HypC is a small bacterial protein that assists in the maturation of nickel-iron hydrogenases. The site considered here combined several strands, a short helix and neighbouring loops, with a nonpolar patch flanked by acidic side chains.

Target sequence: MCLGIPGRIVKIDDFENEVATVDVCGIRRQINITCIVDPDHPVAACVGDWVLVHVGFAMSRIDEAQAQKTLKILTELGEAQAEMKTIFESTGQALA

Starting nanobody sequence: QVQLVESGGGLVQPGGSLRLSCVASGFTSPNIIIPRYGWFRQAPGKEREGLSRILLFGGERTSYSDSVKGRFTISRDNAKNTVYLQMNSLKPEDTAVYYCARREVLRGEGLSTLYWGQGTQVTVSS

This is the structural model for those sequences.
């Protein structure tokens, strides 16, 4: 699975290694941001960026509108999975 | 042994072109998840300036500083482990030592390692 989860960079932890703290739905994690550092977008300029977070690193920068759209989709999938689980539990009692 | 070797520098007239090459060898660690190559330059008395980068994640992703955008092109030949900088429409202010750099993001550590080549001189002069 290569899905990114939107998060917002809140601070730089290590300028030399390009490590930042990202906030993902209120949960903070340290990630590598090398993928989003550019000649005209240095490490310090990344504070406040919305990014797609993959296991341990920022995959890309995204705008806030795209971030909110993606978060809404992920929330709806989590709700759908919970609803399907409830249906399976009810159906399992009927399918003996 | 890990090594980056630049070549292709030299003397060229204003408006001319040069193609720099950066040959990478010895980069075989299985813990590397994101390699990024960059070209930098440093003129006497000035700070080192980032010009372009090519990121090897999900394909090849390139970007450029405003000072060289439209004139310089970064590219890579995977079979030769070589990164190029095609420099067109050269100006006297492009005179500098040009450096290739490679940054490797390591699996599981959140750290990265930055390697530099020795540099190649580019001089743009009448």
């Amino acid at each position: 699975m290569c899905l990114g989860i939107p998060g917002r960079i809140v601070k730089i932890d290590d300028f030399e290694n390009e490590v930042a703290t990202v906030d993902v739905c209120g949960i903070r994690r340290q990630i590598n941001i090398t993928c989003i550092v550019d000649p005209d977008h240095p490490v310090a300029a990344c504070v406040g960026d919305w990014v797609l977070v993959h296991v341990g690193f920022a995959m890309s920068r995204i705008d806030e509108a795209q971030a909110q759209k993606t978060l809404k989709i992920l929330t709806e999938l989590g709700e759908a999975q919970a609803e399907m689980k409830t249906i399976f539990e009810s159906t399992g009692q009927a399918l003996a | 042994q890990v090594q980056l070797v630049e070549s292709g520098g030299g003397l060229v007239q204003p408006g001319g072109s040069l193609r720099l090459s950066c040959v990478a060898s010895g980069f075989t660690s299985p813990n590397i998840i994101i390699p990024r190559y960059g070209w930098f330059r440093q003129a006497p008395g000035k700070e080192r300036e980032g010009l372009s980068r090519i990121l090897l994640f999900g394909g090849e992703r390139t970007s450029y500083s405003d000072s060289v955008k439209g004139r310089f092109t970064i590219s890579r030949d995977n079979a030769k482990n070589t990164v190029y900088l095609q420099m067109n429409s050269l100006k006297p202010e492009d005179t500098a030592v040009y450096y290739c750099a490679r940054r490797e993001v390591l699996r599981g550590e959140g750290l990265s390692t930055l390697y530099w080549g020795q540099g190649t001189q580019v001089t743009v002069s009448s």

Residues are numbered sequentially along each chain, not by an antibody scheme. All structures were computed, and every effect on binding is a prediction, not a measurement.

In the starting complex, binder Ile33 and Ile34 of CDR1 and Leu55 and Phe57 of CDR2 covered target Cys35, Phe57 and Met59. Binder Arg36 and Arg103 paired with target Glu18, and binder Arg53 with target Asp38. Each candidate carried one swap and was compared with its parent, the best design up to that point.

With Arg103→Trp in CDR3, predicted recognition of the target deteriorated sharply. Besides its salt bridge, the arginine had hydrogen-bonded to the backbone of target Glu16 and lain against Glu18 and Thr34. The candidate could not be placed reliably on the target, so its contacts were unknown, but a neutral indole presumably made a poor substitute beside this acidic surface.

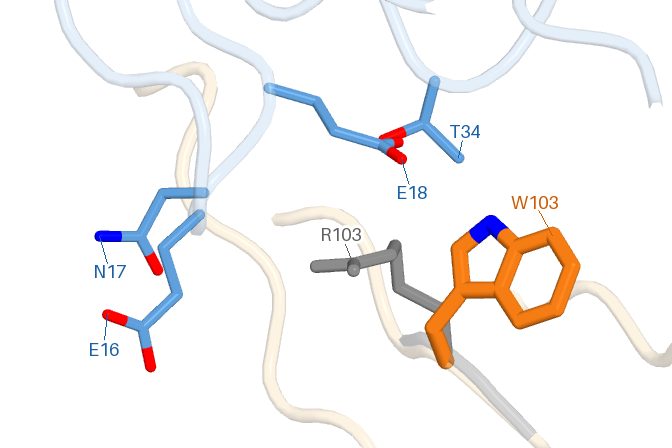
Arg103→Trp laid onto the parent's pose, with the old side chain gray, the new one orange, and target Glu16, Asn17, Glu18 and Thr34 blue. Here and below, any dashes link polar atoms that lie close in one sampled model; the discussion ignores those that don't recur across predictions.

Carrying Ser112→Val, also in CDR3, the binder was predicted to bind far less readily. The serine had formed a hydrogen bond to the backbone of target Asn17, which a valine side chain cannot do. No dependable arrangement of the complex emerged, leaving both the missing hydroxyl and the added bulk as possible causes.

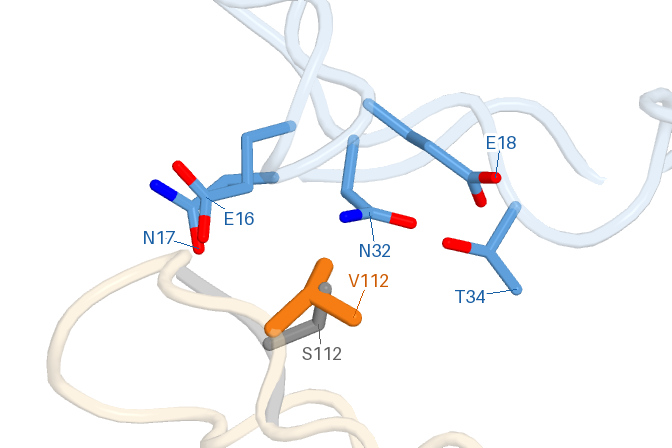
Ser112→Val laid onto the parent's pose, near target Asn17, Glu18 and Asn32.

Modelled binding after Gly110→Val was better than that of the parent. This CDR3 glycine had only grazed the target, whereas valine settled against target Val19, Gln30 and Ile31 and hydrogen-bonded through its backbone to Asn32. A compact nonpolar group probably suited these strands by covering surface that glycine left open. Binder Lys69 also gained a salt bridge to target Asp40, and the candidate became the parent.

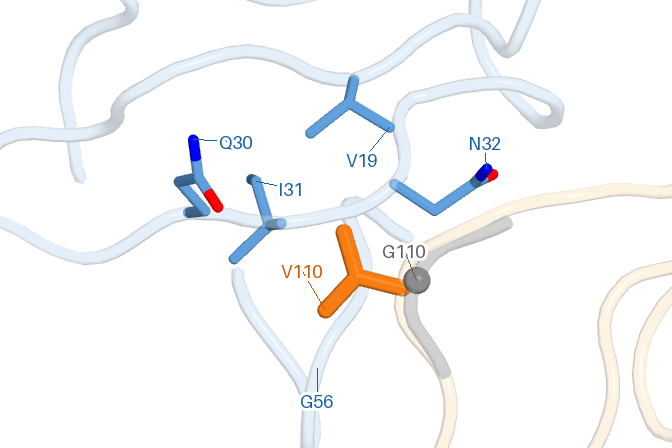
Gly110→Val with target Val19, Gln30, Ile31 and Asn32.

When Ser112→Tyr was made, computed recognition fell steeply. The parent's serine still bonded to the backbone of target Asn17, while the candidate had no trustworthy placement. Tyrosine has a hydroxyl too, but carries it beyond a ring, probably too far out to serve the same partner.

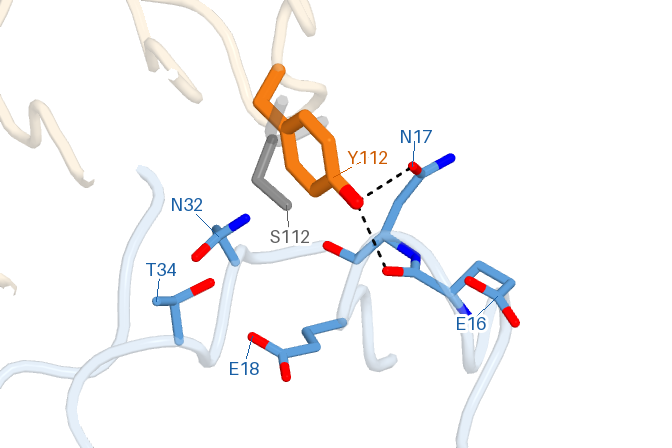
Ser112→Tyr with target Asn17, Glu18 and Asn32.

With Pro35→Leu in CDR1, the binder was expected to bind more readily, and the swap was kept. Neither residue made lasting contact with the target. Binder Ile34 gained packing against target Thr34, while binder Arg61 lost a hydrogen bond to the backbone of target Met59 and the Lys69 salt bridge disappeared. Removing proline may have let the loop adjust, but the contacts did not clearly explain the gain.

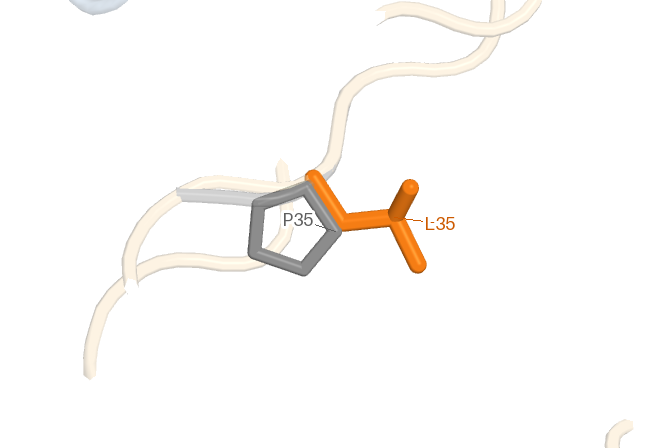
Pro35→Leu, with no target residue near enough to be drawn.

Predicted binding after Arg36→Ala in CDR1 was worse than the parent's. Alanine gave up the salt bridge to target Glu18, along with the packing and backbone hydrogen bond at Thr34. Its neighbours also changed partners: binder Leu35 met target Thr34 and Phe57, and binder Arg53 bonded to the Thr34 backbone, but binder Ile33 and Ile34 lost packing. The new contacts apparently did not compensate.

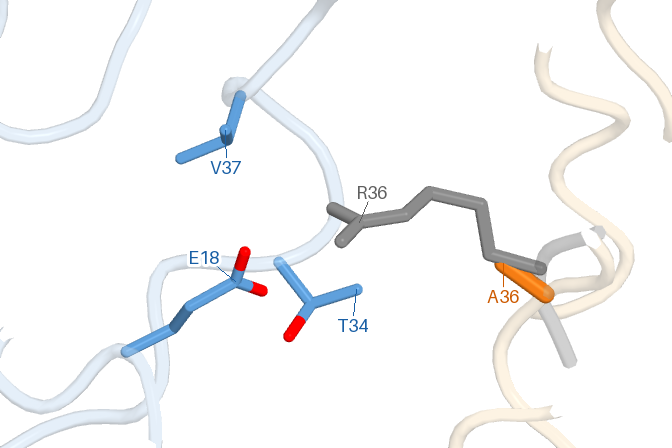
Arg36→Ala with target Glu18, Thr34 and Val37.

On making Val110→Trp, modelled recognition deteriorated. Tryptophan covered target Val19, Gln30 and Ile31, kept the bond to Asn32 and added one to the backbone of Gly56. Elsewhere, binder Val105 shifted from target Asn32 to Phe57, binder Ile34 left target Thr34, and the Phe57 rings of the two chains parted. The large indole seemed to make its contacts at its neighbours' expense.

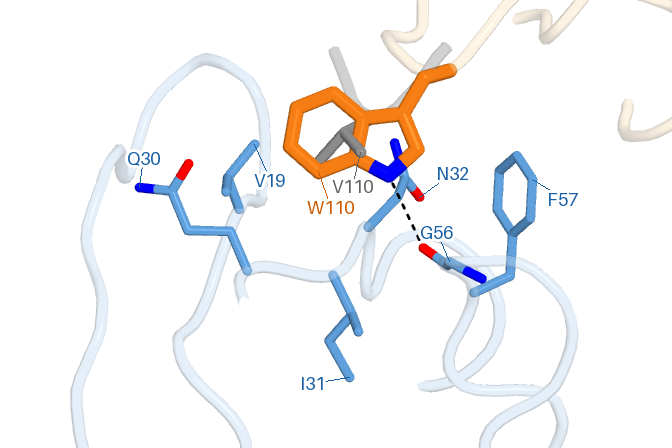
Val110→Trp with target Val19, Gln30, Ile31, Asn32 and Gly56.

Bearing Arg103→Leu, the binder bound far less readily in the prediction. Leucine still rested on target Thr34 but engaged neither Glu18 nor the Glu16 backbone, and binder Arg36 lost its hydrogen bond to Thr34. Hydrocarbon packing alone appeared unable to replace a charged group that also donated hydrogen bonds.

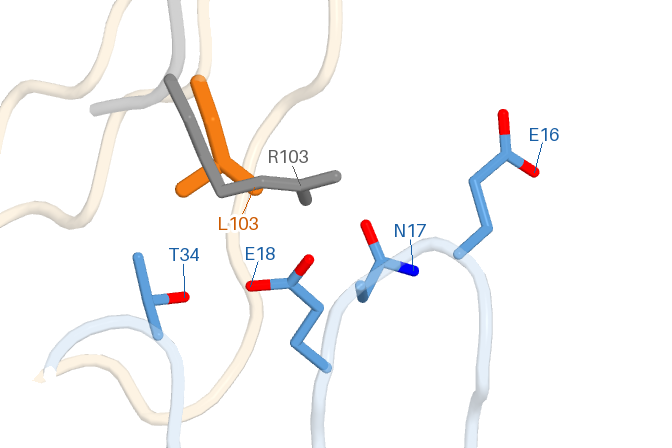
Arg103→Leu with target Glu16, Glu18 and Thr34.

Computed binding after Val105→Asn in CDR3 fell below that of the parent. Packing against target Asn32 gave way to a hydrogen bond with the same residue, and binder Ile34 lost touch with target Thr34. An amide must shed water to enter an interface, and the new bond may not have repaid that cost.

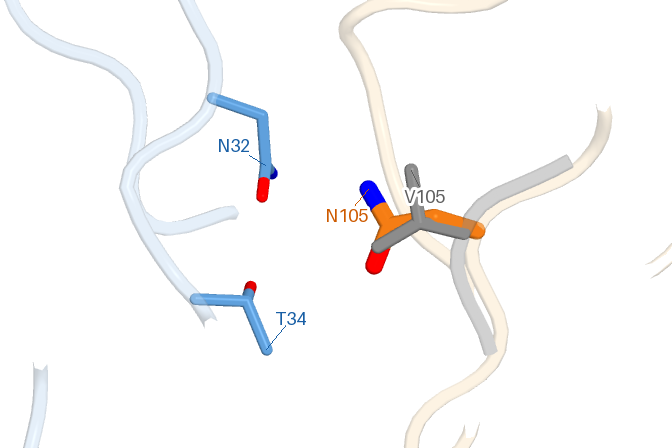
Val105→Asn with target Asn32 and Thr34.

With Leu111→Ser in CDR3, the binder was predicted to engage the target more readily, and this candidate became the parent. Leucine had leaned on target Asn17, whereas serine only brushed Asn17, Val19 and Asn32. No new interaction accounted for the gain, although a small polar residue may have been easier to accommodate beside the target's polar loop.

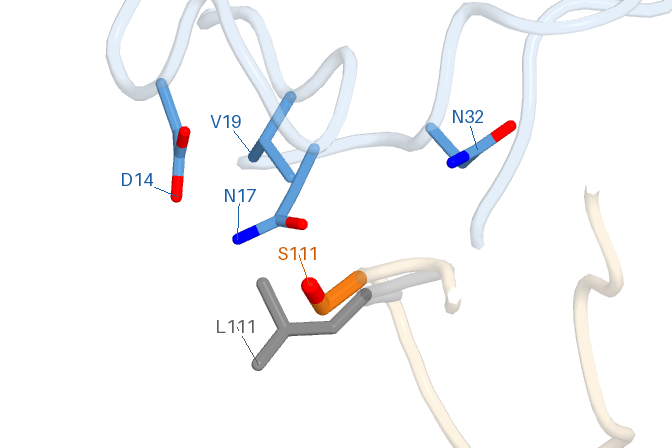
Leu111→Ser with target Asp14, Asn17, Val19 and Asn32.

After Arg36→Tyr, predicted recognition continued essentially unaltered, and the parent was retained. Tyrosine lost the salt bridge to target Glu18 and the hydrogen bond to Thr34, but still lay against Thr34. Neighbouring contacts shifted much as they had with alanine, and binder Arg61 gained a salt bridge to target Asp38. The charge at position 36 thus seemed dispensable, with coverage of Thr34 or the new ion pair perhaps separating tyrosine from alanine.

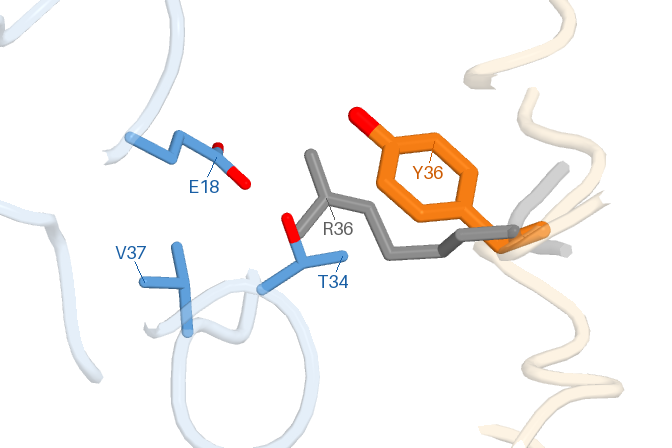
Arg36→Tyr with target Glu18, Thr34 and Val37.

Modelled binding after Ser112→Asn was far worse than the parent's. Asparagine preserved the hydrogen bond to the backbone of target Asn17, and the only loss, binder Ile34 against target Thr34, hardly explained so large an effect. Taken with valine and tyrosine, the result suggested that serine's small size mattered and that the bond alone was insufficient.

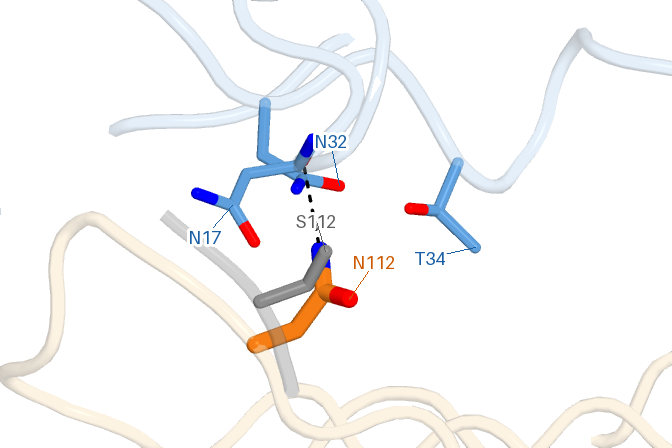
Ser112→Asn with target Asn17, Asn32 and Thr34.

Carrying Arg61→Ser in CDR2, the binder was expected to bind much as before, and the swap was not kept. In this parent the arginine merely skimmed target Cys35, and serine found no regular partner, so there was probably little to lose. Nearby, binder Ser63 exchanged its hydrogen bond to target Asp38 for simple packing.

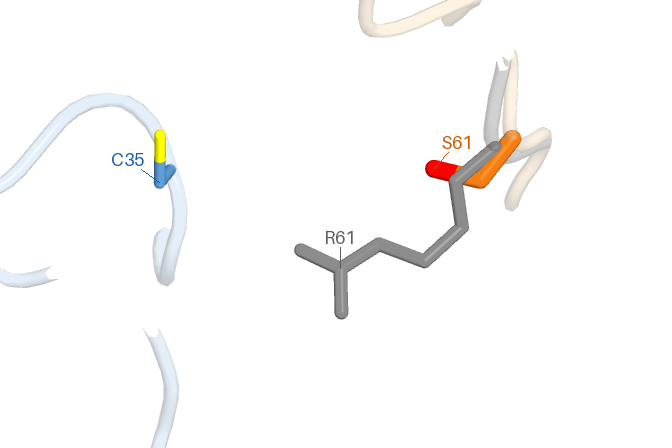
Arg61→Ser with target Cys35.

Computed binding after Gly58→Leu in CDR2 was on par with that of the parent, which stayed in place. Glycine had made no persistent contact, and leucine scarcely reached target Cys2. Added nonpolar surface seemed to bring little when it had almost nothing to rest against.

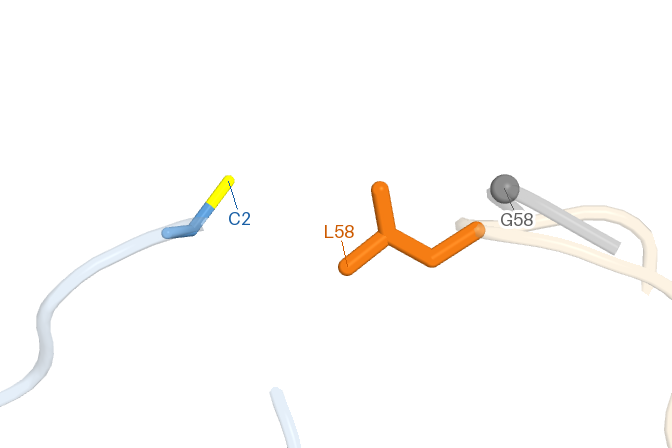
Gly58→Leu with target Cys2.

When Phe57→Tyr was made in the binder's CDR2, predicted recognition stayed about level, and phenylalanine was retained. The new ring still lay against target Cys35 and Phe57, though no longer against Met59. The aromatic packing common to both residues appeared sufficient.

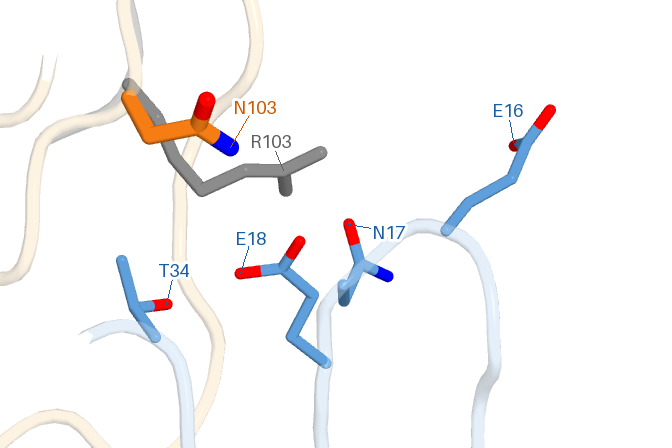
Binder Phe57→Tyr with target Cys35, Phe57 and Met59.

With Leu55→Thr in CDR2, the binder bound less readily in the model. Leucine had reached Cys35 on the target's helix, but the shorter, more polar threonine held no stable contact. Binder Arg53 also lost its salt bridge to target Asp38, although binder Ser63 gained packing there. Either loss could have contributed.

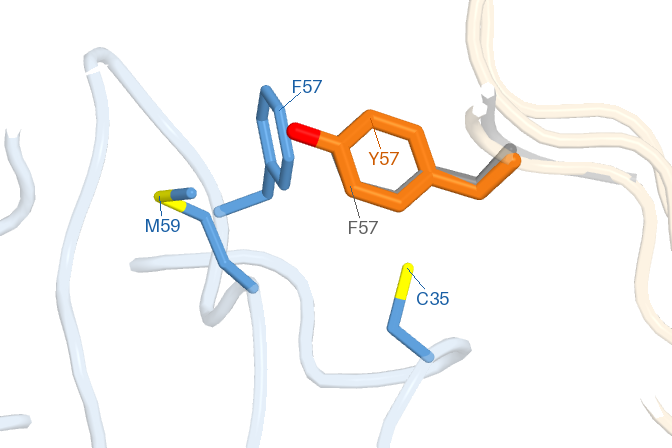
Leu55→Thr with target Thr34 and Cys35.

Predicted binding after Arg103→Asn was worse than that of the parent. Asparagine only just reached target Glu18 and Thr34, forfeiting the salt bridge and the bond to the Glu16 backbone. Binder Ser111 gained packing on target Asn17, and binder Ser112 a hydrogen bond between its backbone and that of Asn17. These may have softened the loss, which was smaller than those caused by tryptophan and leucine in earlier parents.

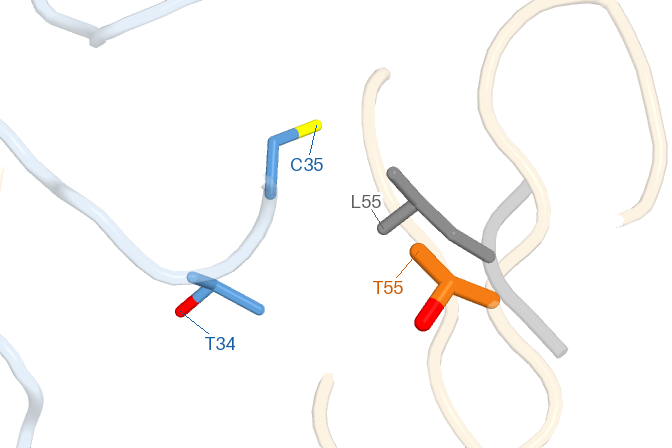
Arg103→Asn with target Glu16, Asn17, Glu18 and Thr34.

With Val105→Thr, computed recognition declined. Threonine has nearly the shape of valine and likewise rested on target Asn32, so the contacts offered no explanation. Since asparagine had also fared worse here, a penalty for partly burying a polar group was a reasonable inference.

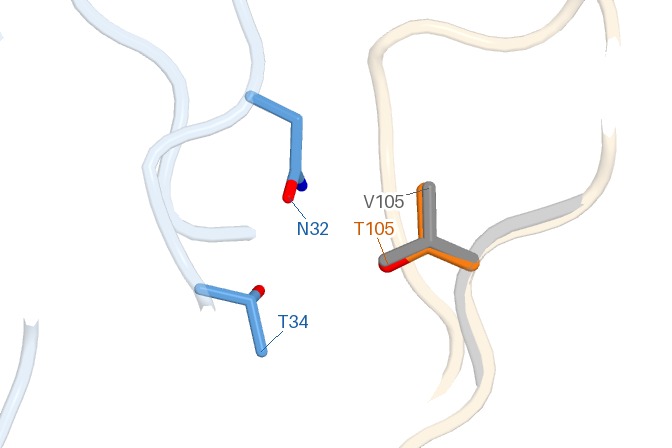
Val105→Thr with target Asn32 and Thr34.

The best design of the series carried Pro35→Leu/Gly110→Val/Leu111→Ser. It was predicted to bind far better than the starting nanobody, and its interface was modelled with confidence.

Final sequence: QVQLVESGGGLVQPGGSLRLSCVASGFTSPNIIILRYGWFRQAPGKEREGLSRILLFGGERTSYSDSVKGRFTISRDNAKNTVYLQMNSLKPEDTAVYYCARREVLRGEVSSTLYWGQGTQVTVSS

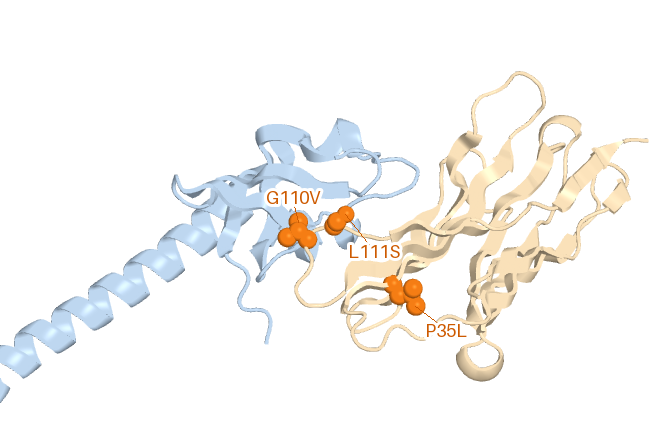
The final complex, with the target pale blue, the binder pale orange and the side chains of Pro35→Leu/Gly110→Val/Leu111→Ser as orange spheres.

The predictions favored a binder whose CDR3 met the target's Glu16 to Glu18 segment with arginine at 103 and a small serine at 112, the positions where swaps cost most. Along the target's strands they favored compact nonpolar valines at binder positions 105 and 110, with serine over leucine at 111. Over target Cys35 and Phe57, the preferred design placed Ile33, Ile34, Leu55 and an aromatic ring at 57, with leucine over proline at nearby position 35. Binder position 36 was served by either arginine or tyrosine against target Thr34, while binder Arg53, Ser63 and Asp66 met the target loop from Asp38 to Asp40.

The swaps tried at binder positions 58 and 61 made little predicted difference. The changes the predictions disfavored were removing the charge at 103, enlarging 112, introducing polarity at 105, placing a bulky ring at 110, and shortening 36 or 55 until they no longer reached the target's helix.